# Side-chain replacements in a nanobody designed against a HAD family hydrolase

A helical phenylalanine, set beside a stretch of glutamates and a lysine, distinguished the site on the target, a HAD family hydrolase from Hymenobacter. None of these nanobodies was made or assayed; all structures and binding outcomes were computed.

Target sequence: MTGSFGSRWPVAGALALLRRLKPDYIIGVVTNNRTAEQEEKLAFLGMSGLVDALITSESVGVLKPDPAIYQVALEQLRAAPAETVMVGDNWLADVVGALAVGIRPVWLNRHGAARPLAQVPELGSLEPLDQVCGVITGRQG

Starting nanobody: EVQLVESGGGLVQAGESLRLSCAASGSKGGIEFMGWYRQPPGKQREGVAAIFGNGEELYAESVKGRFAISKANAKNTVYLQMNSLRPEDTAVYYCKVLVGGKSYWGQGTQVTVSS

Co-folded model of the target and the binder:
């Protein structure tokens, strides 16, 4: 199980979510940010020890939603697309990009925008933790 | 060679304010990050407040609403305004700057808040 966190990913609930998922999941960050800046952000947020791989557009040479960045992420995490969930707030870069390579997306819709595809699971925030984990793991409802 | 000069620390009473500053010199590129970490007595260093190159600001939850970070780009200087100080804010405060993918740390400045 892998996830992606954009530069504006909500801080509330994120650390608790990663700690809850870490025992059972391999956690990756896929970002269109520079590597050093993203490492600094993870360090500032206390998340460096919870992230198993950081995949940046700088290190790969392409941006989301280019399939190559997701393929690098899957390879580094030793994960099959069917075993992978991508959580992200950008519909095109995170949701459409993930679908294109067979990764199950979860859209973090912080602003209440209309959901373009009804079958894509949606979160409004990363709280409460049990409900969020249910959506991410596929236990909806 | 990037050099950081920190100032503004000291001893204050709970409820008072301090302003820290950190001036960066010698950078040869855009500053990707300017911010403050602190190390309370006997504890690990923790992030306090930061500004990234895109203008995004982050704050530790314990300081939101009391501390404000700002920068003067013409001077390559970051400021931390610390209001309503509490004894638990006592720590050595370190400026950190990221330039060209490399981190630079200030020498640290002591802030002591007595009750």
């Amino acid at each position: 199980m892998t996830g992606s966190f954009g530069s504006r990913w909500p801080v509330a609930g994120a650390l608790a979510l990663l700690r809850r998922l870490k025992p059972d999941y391999i956690i990756g960050v896929v970002t269109n940010n520079r590597t050093a800046e993203q490492e600094e952000k993870l360090a500032f947020l206390g998340m460096s020890g919870l992230v198993d791989a950081l995949i940046t557009s700088e290190s790969v040479g392409v941006l989301k939603p280019d399939p190559a960045i997701y393929q690098v992420a899957l390879e580094q995490l030793r994960a099959a697309p069917a075993e992978t969930v991508m959580v992200g707030d950008n519909w095109l870069a995170d949701v459409v990009g993930a679908l294109a390579v067979g990764i199950r997306p979860v859209w973090l819709n912080r602003h209440g925008a209309a959901r373009p595809l009804a079958q894509v699971p949606e979160l409004g925030s990363l709280e409460p933790l049990d409900q969020v984990c249910g959506v991410i793991t596929g236990r909806q409802g | 060679e990037v050099q950081l000069v920190e100032s503004g620390g000291g001893l204050v009473q709970a409820g008072e304010s301090l302003r820290l500053s950190c001036a960066a010199s010698g950078s040869k590129g855009g500053i990707e990050f300017m911010g403050w970490y602190r190390q309370p007595p006997g504890k690990q260093r923790e992030g306090v407040a930061a500004i990234f190159g895109n203008g995004e600001e982050l704050y530790a939850e314990s300081v939101k609403g009391r501390f404000a970070i700002s920068k003067a780009n013409a001077k390559n200087t970051v400021y931390l305004q610390m209001n309503s100080l509490r004894p638990e804010d006592t720590a050595v405060y370190y400026c950190k700057v990221l330039v060209g993918g490399k981190s630079y740390w200030g020498q640290g400045t002591q802030v002591t808040v007595s009750s």

Numbering ran sequentially along each chain, without an antibody scheme, and residues belong to the binder unless marked as the target's. In the starting model, framework Y37 and CDR2 residues A50 and L58 lay against target F44. F33, Y37, F52 and K96 surrounded target E40, while F52, E56 and L58 met target K41. E32 of CDR1 paired with target R34, and L98 of CDR3 rested on target A36 and E37.

(1) The mutant F52L/G53S/N54D was predicted to stabilize binding. L52 kept the contact with target K41 and exchanged target E40 for E37. Where glycine had only grazed target E37, S53 formed hydrogen bonds, including one through backbone. D54 added a salt bridge and a backbone hydrogen bond to target R8, although L58 left target L45. The new polar contacts plausibly helped, but no replacement was tested alone. All three were carried forward as the running best.

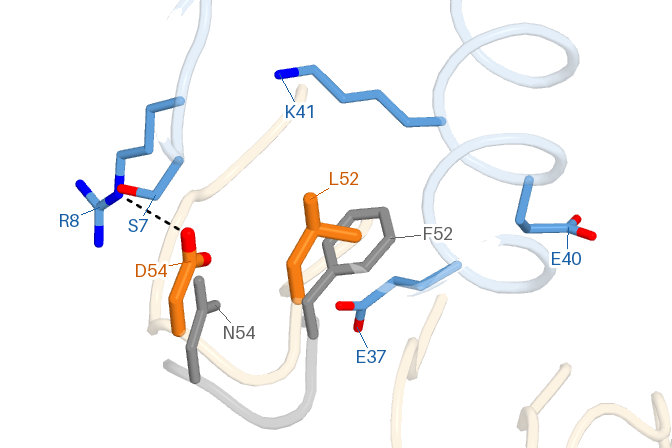
F52L and N54D near target R8, E37, E40 and K41, with old side chains gray, new ones orange and target residues blue. Only one of the repeated predictions is pictured each time, with dashes for its possible hydrogen bonds; the text counts only contacts that most of the models share.

(2) When L52E/D54E/Y59W was applied to the binder, predicted binding went down. E52 formed a salt bridge with target K41 but also placed a negative charge beside target E37, where leucine had packed against both. The longer E54 lost hold of target R8, and W59 remained peripheral. Charge repulsion, lost packing or both may have outweighed the new ion pair.

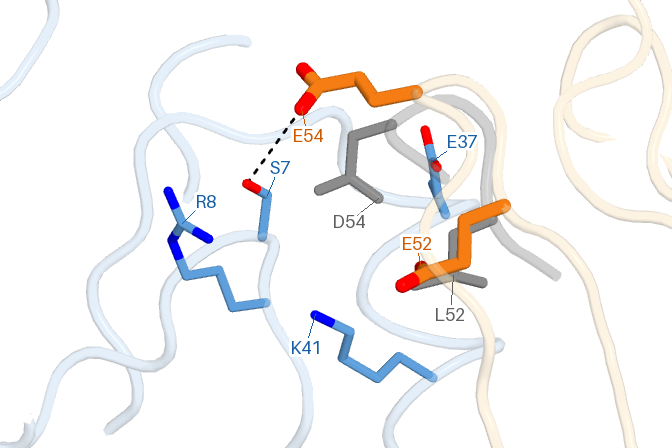
L52E and D54E with target S7, R8, E37 and K41.

(3) Relative to the running best, E32N/G55K/L58D made the predicted interaction much weaker. No reliable placement emerged, so the new contacts were unknown. The replacements removed the acid paired with target R34 and the leucine covering target K41 and F44. Burying aspartate against an aromatic ring would probably have been costly.

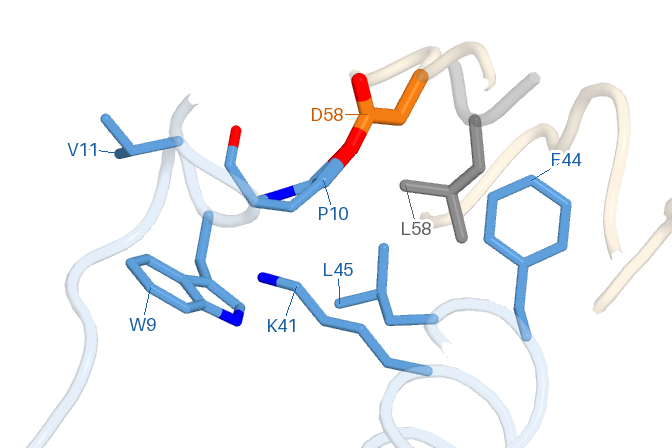
L58D with target W9, P10, V11, K41, F44 and L45.

(4) For I31F/G55D/G101S, the computed verdict was neutral for binding. Position 31 made no lasting contact with either side chain, D55 gave up a marginal approach to target R8, and S101 skimmed target A36 as glycine had. These positions apparently contributed little, and the replacements were not kept.

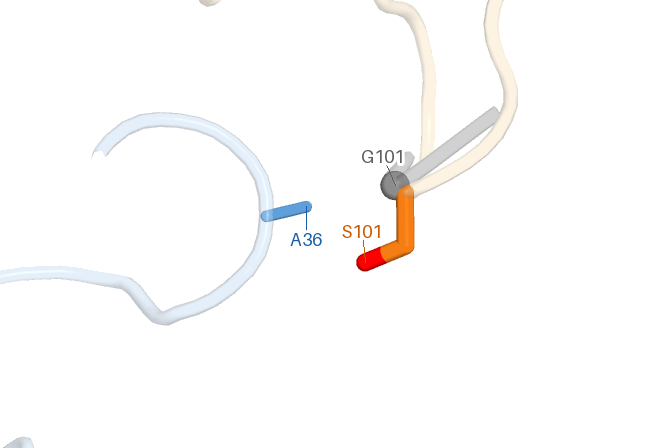
G101S beside target A36.

(5) With S53V/D54F/L98V applied, modelled binding fell. Valine, lacking a hydroxyl, merely rested against target E37 where S53 had hydrogen-bonded. F54 lost the bonds to target R8, and the shorter V98 met target E40 instead of A36 and E37. E32 also came near the like-charged target E58. Lost polar bonding was a likely contributor, though inseparable from the altered packing.

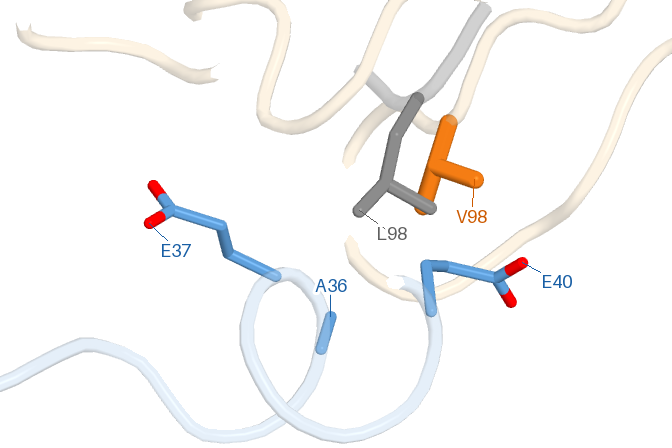
L98V with target A36, E37 and E40.

(6) Compared with the running best, L52F/E56A/L58I made the computed interaction far weaker. E56 had lain against target R8 and formed a salt bridge with target K41; alanine reached only target S7. I58 kept target F44 but traded target K41 for L45, while F52 added target E40. Target K41 thus lost both a charge partner and a packing partner, which may have explained the decline.

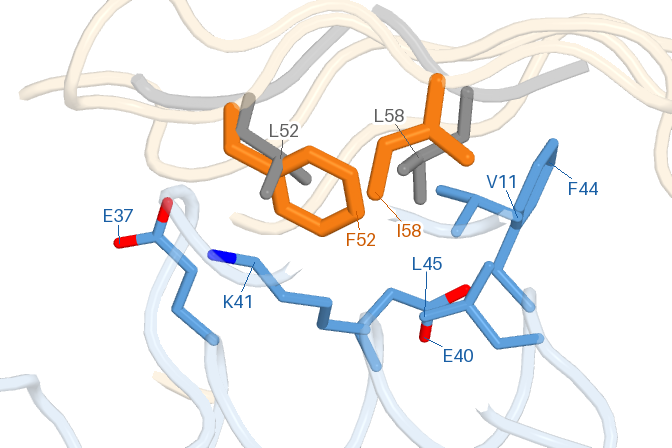
L58I and L52F with target E37, E40, K41, F44 and L45.

(7) The mutant A50P/D54G/L98F was predicted to destabilize binding severely. The complex could not be modelled with confidence, so contacts offered no explanation. In principle, proline could have distorted the strand facing target F44, and phenylalanine could have crowded target A36 and E37. Glycine also removed the carboxylate that had paired with target R8.

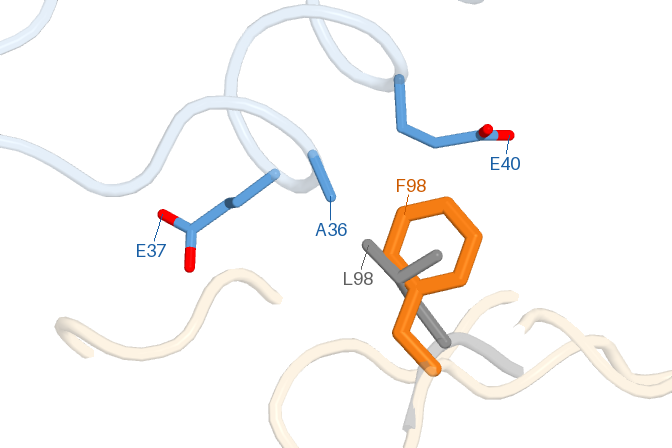
L98F with target A36, E37 and E40.

(8) When F33D/L58A/S103N was introduced, expected binding dropped sharply, and the binder's position became uncertain. F33 had covered target E40 and made a backbone hydrogen bond with target E37, so aspartate there would have faced two acids. Alanine also removed most of the side chain that had lain on target K41 and F44. Either replacement could have been damaging.

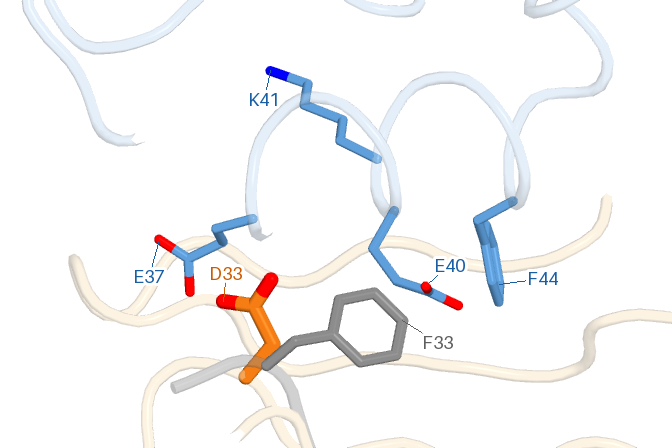
F33D, laid onto the earlier design's pose, with target E37, E40, K41 and F44.

(9) Relative to the running best, A50I/G55L/L58T weakened the predicted interaction. I50 reached target K41 as well as F44, and L55 found no steady partner. T58 left target K41 and contacted target P10, F44 and L45, while S103 gained a hydrogen bond to target E40. These added contacts did not explain the decline; possibly the small, polar threonine covered the nonpolar patch less well than leucine.

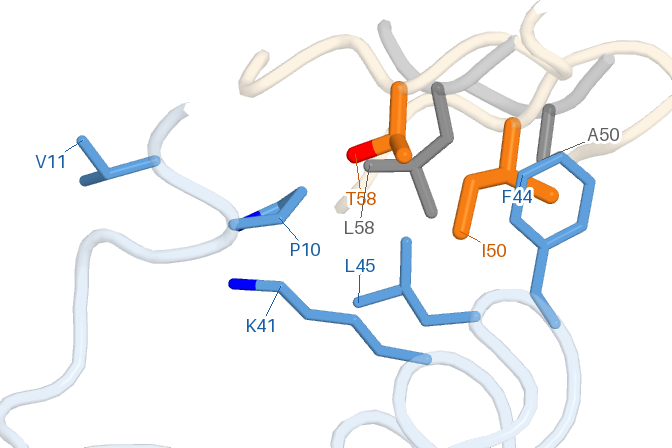
L58T and A50I with target P10, K41, F44 and L45.

(10) For L52R/G55W/Y59R, the computed verdict was strongly destabilizing. R52 put a positive charge next to target K41, while W55 and R59 made little or no contact. S53 lost its backbone hydrogen bond to target E37, D54 lost its salt bridge to target R8, and E32 approached the like-charged target E37. New contacts from F33 and Y37 to target F44 evidently did not compensate. Together with mutant 2, this suggested that neither charge suited position 52.

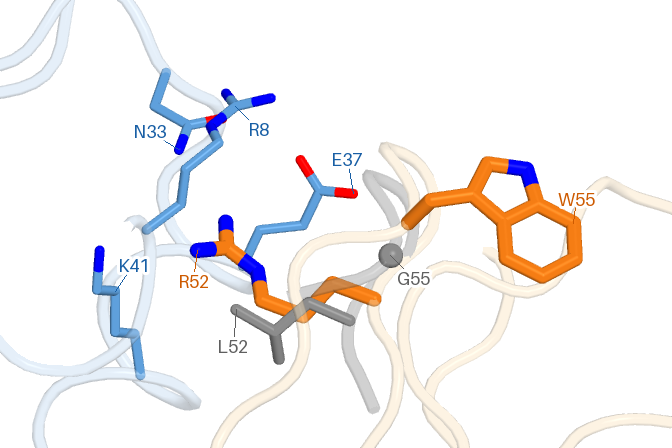
L52R and G55W with target R8, N33, E37 and K41.

(11) When E32L/G101R/K102T was applied, predicted binding stayed flat. L32 replaced the salt bridge to target R34 with packing against target R34 and E37, perhaps an even exchange. R101 only brushed target A36, and position 102 remained out of steady contact. The running best was unchanged.

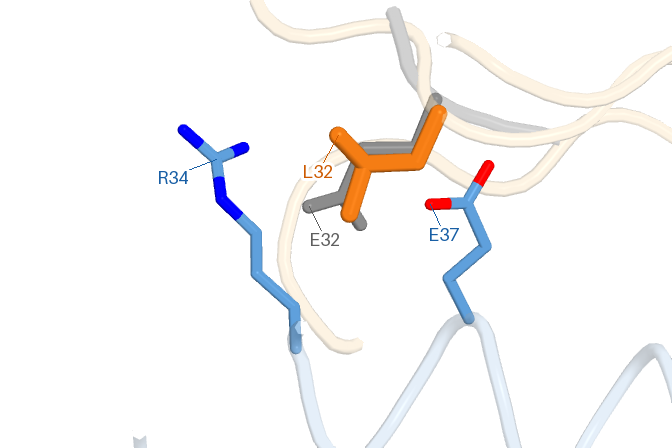
E32L with target R34 and E37.

(12) Against the running best, L52F/D54M/L58E made the modelled interaction much weaker. F52 again added target E40, M54 disengaged from target R8, and E58 lay against target P10 and F44 without packing on target K41. E56 also came close to the acidic target E37. A carboxylate on the nonpolar patch and this added repulsion were both plausible costs.

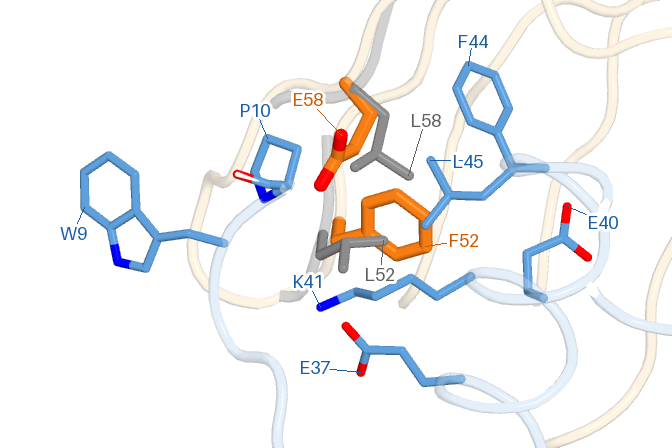
L58E and L52F with target P10, E37, E40, K41 and F44.

(13) The mutant G101R/K102T/S103R was predicted to stabilize binding. Serine had scarcely reached target E40, whereas the long, cationic R103 packed against it and formed salt bridges with target E39 and E40. R101 stayed marginal and T102 had no steady partner. Both had also appeared in neutral mutant 11, alongside E32L, which pointed to S103R without strictly isolating it. D54 lost its salt bridge to target R8, suggesting that this pair was dispensable. All three replacements entered the running best.

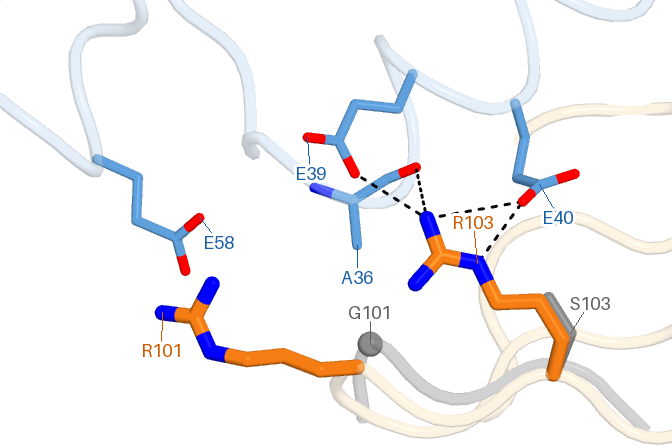
S103R and G101R with target A36, E39, E40 and E58.

(14) With L52F/S53T/G100N applied to the new running best, computed binding went down. T53 preserved the hydrogen bonds to target E37 and added packing, while N100 made no lasting contact. F52 again reached target E40, but F33 lost its backbone hydrogen bond to target E37, and L58 moved from target K41 to L45. Extra bulk at positions 52 and 53 may have displaced these neighbours.

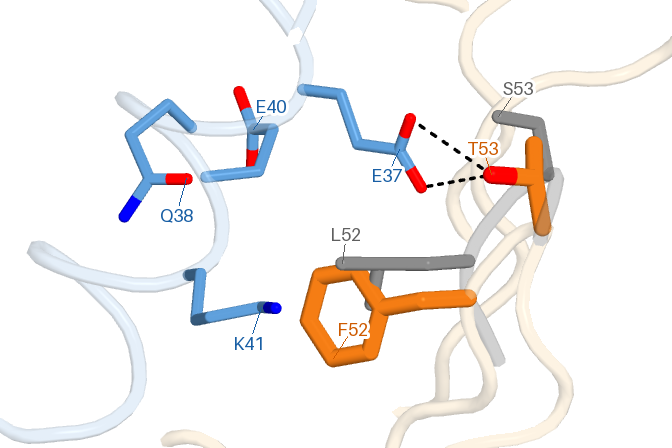
L52F and S53T with target E37, Q38, E40 and K41.

(15) Relative to the running best, F33D/A50Y/E56Y made the predicted interaction far weaker. D33 sat against the like-charged target E37, and the much larger Y50 spanned target E40 and F44. Y56 lay on target W9 and P10, forfeiting the salt bridges to target R8 and K41. The binder shifted, and R103 no longer packed against target E40. Repulsion, crowding and lost ion pairs could each have contributed.

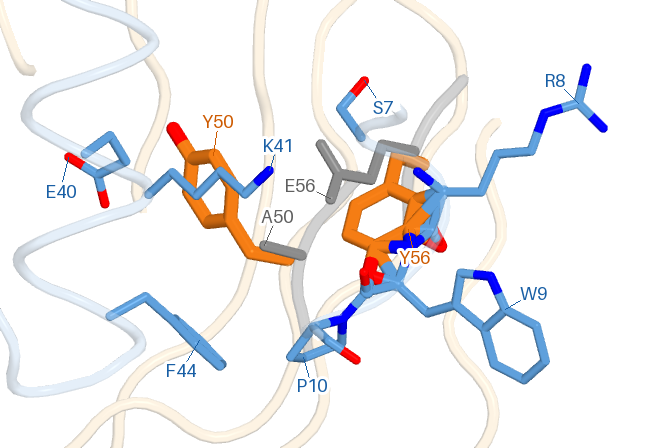
E56Y and A50Y with target R8, W9, P10, E40, K41 and F44.

The best design overall was mutant 13, which carried F52L/G53S/N54D/G101R/K102T/S103R. Its predicted binding was far better than that of the starting nanobody, and its interface was modelled with moderate confidence.

Final nanobody: EVQLVESGGGLVQAGESLRLSCAASGSKGGIEFMGWYRQPPGKQREGVAAILSDGEELYAESVKGRFAISKANAKNTVYLQMNSLRPEDTAVYYCKVLVGRTRYWGQGTQVTVSS

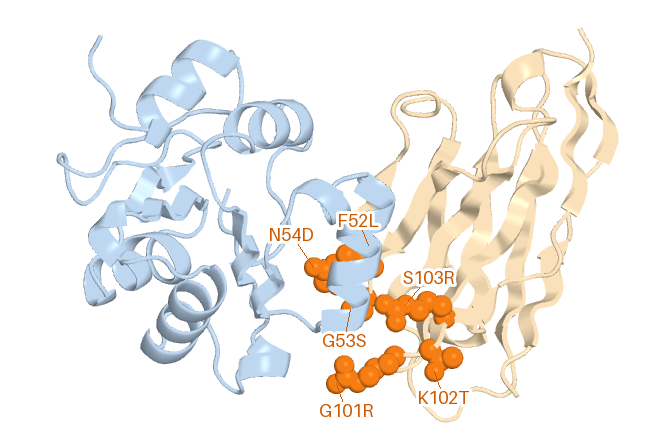
The final complex, with the target pale blue, the binder pale orange and side chains that differ from the start as orange spheres.

The predictions favored nonpolar cover for target F44, supplied by Y37, A50 and L58, with complementary charges nearby. K96 and R103 paired with target E40, R103 also with target E39, and E56 with target R8 and K41. Along the helix, the preferred design had aromatic F33 on target E40, leucine at 52 between target E37 and K41, a small hydrogen-bonding serine at 53 for target E37, and L98 on target A36 and E37. Position 32 appeared to accept either glutamate or leucine against target R34, and positions 31, 101 and 102 seemed permissive.

Because replacements came in groups, the features to avoid remained inferences. The predictions disfavored mutants with a charge or phenylalanine at 52, an acid at 33 or 58, proline or added bulk at 50, or no carboxylate at 56. Every mutant that replaced L58 or L98 also fared worse, even when the new side chain was nonpolar.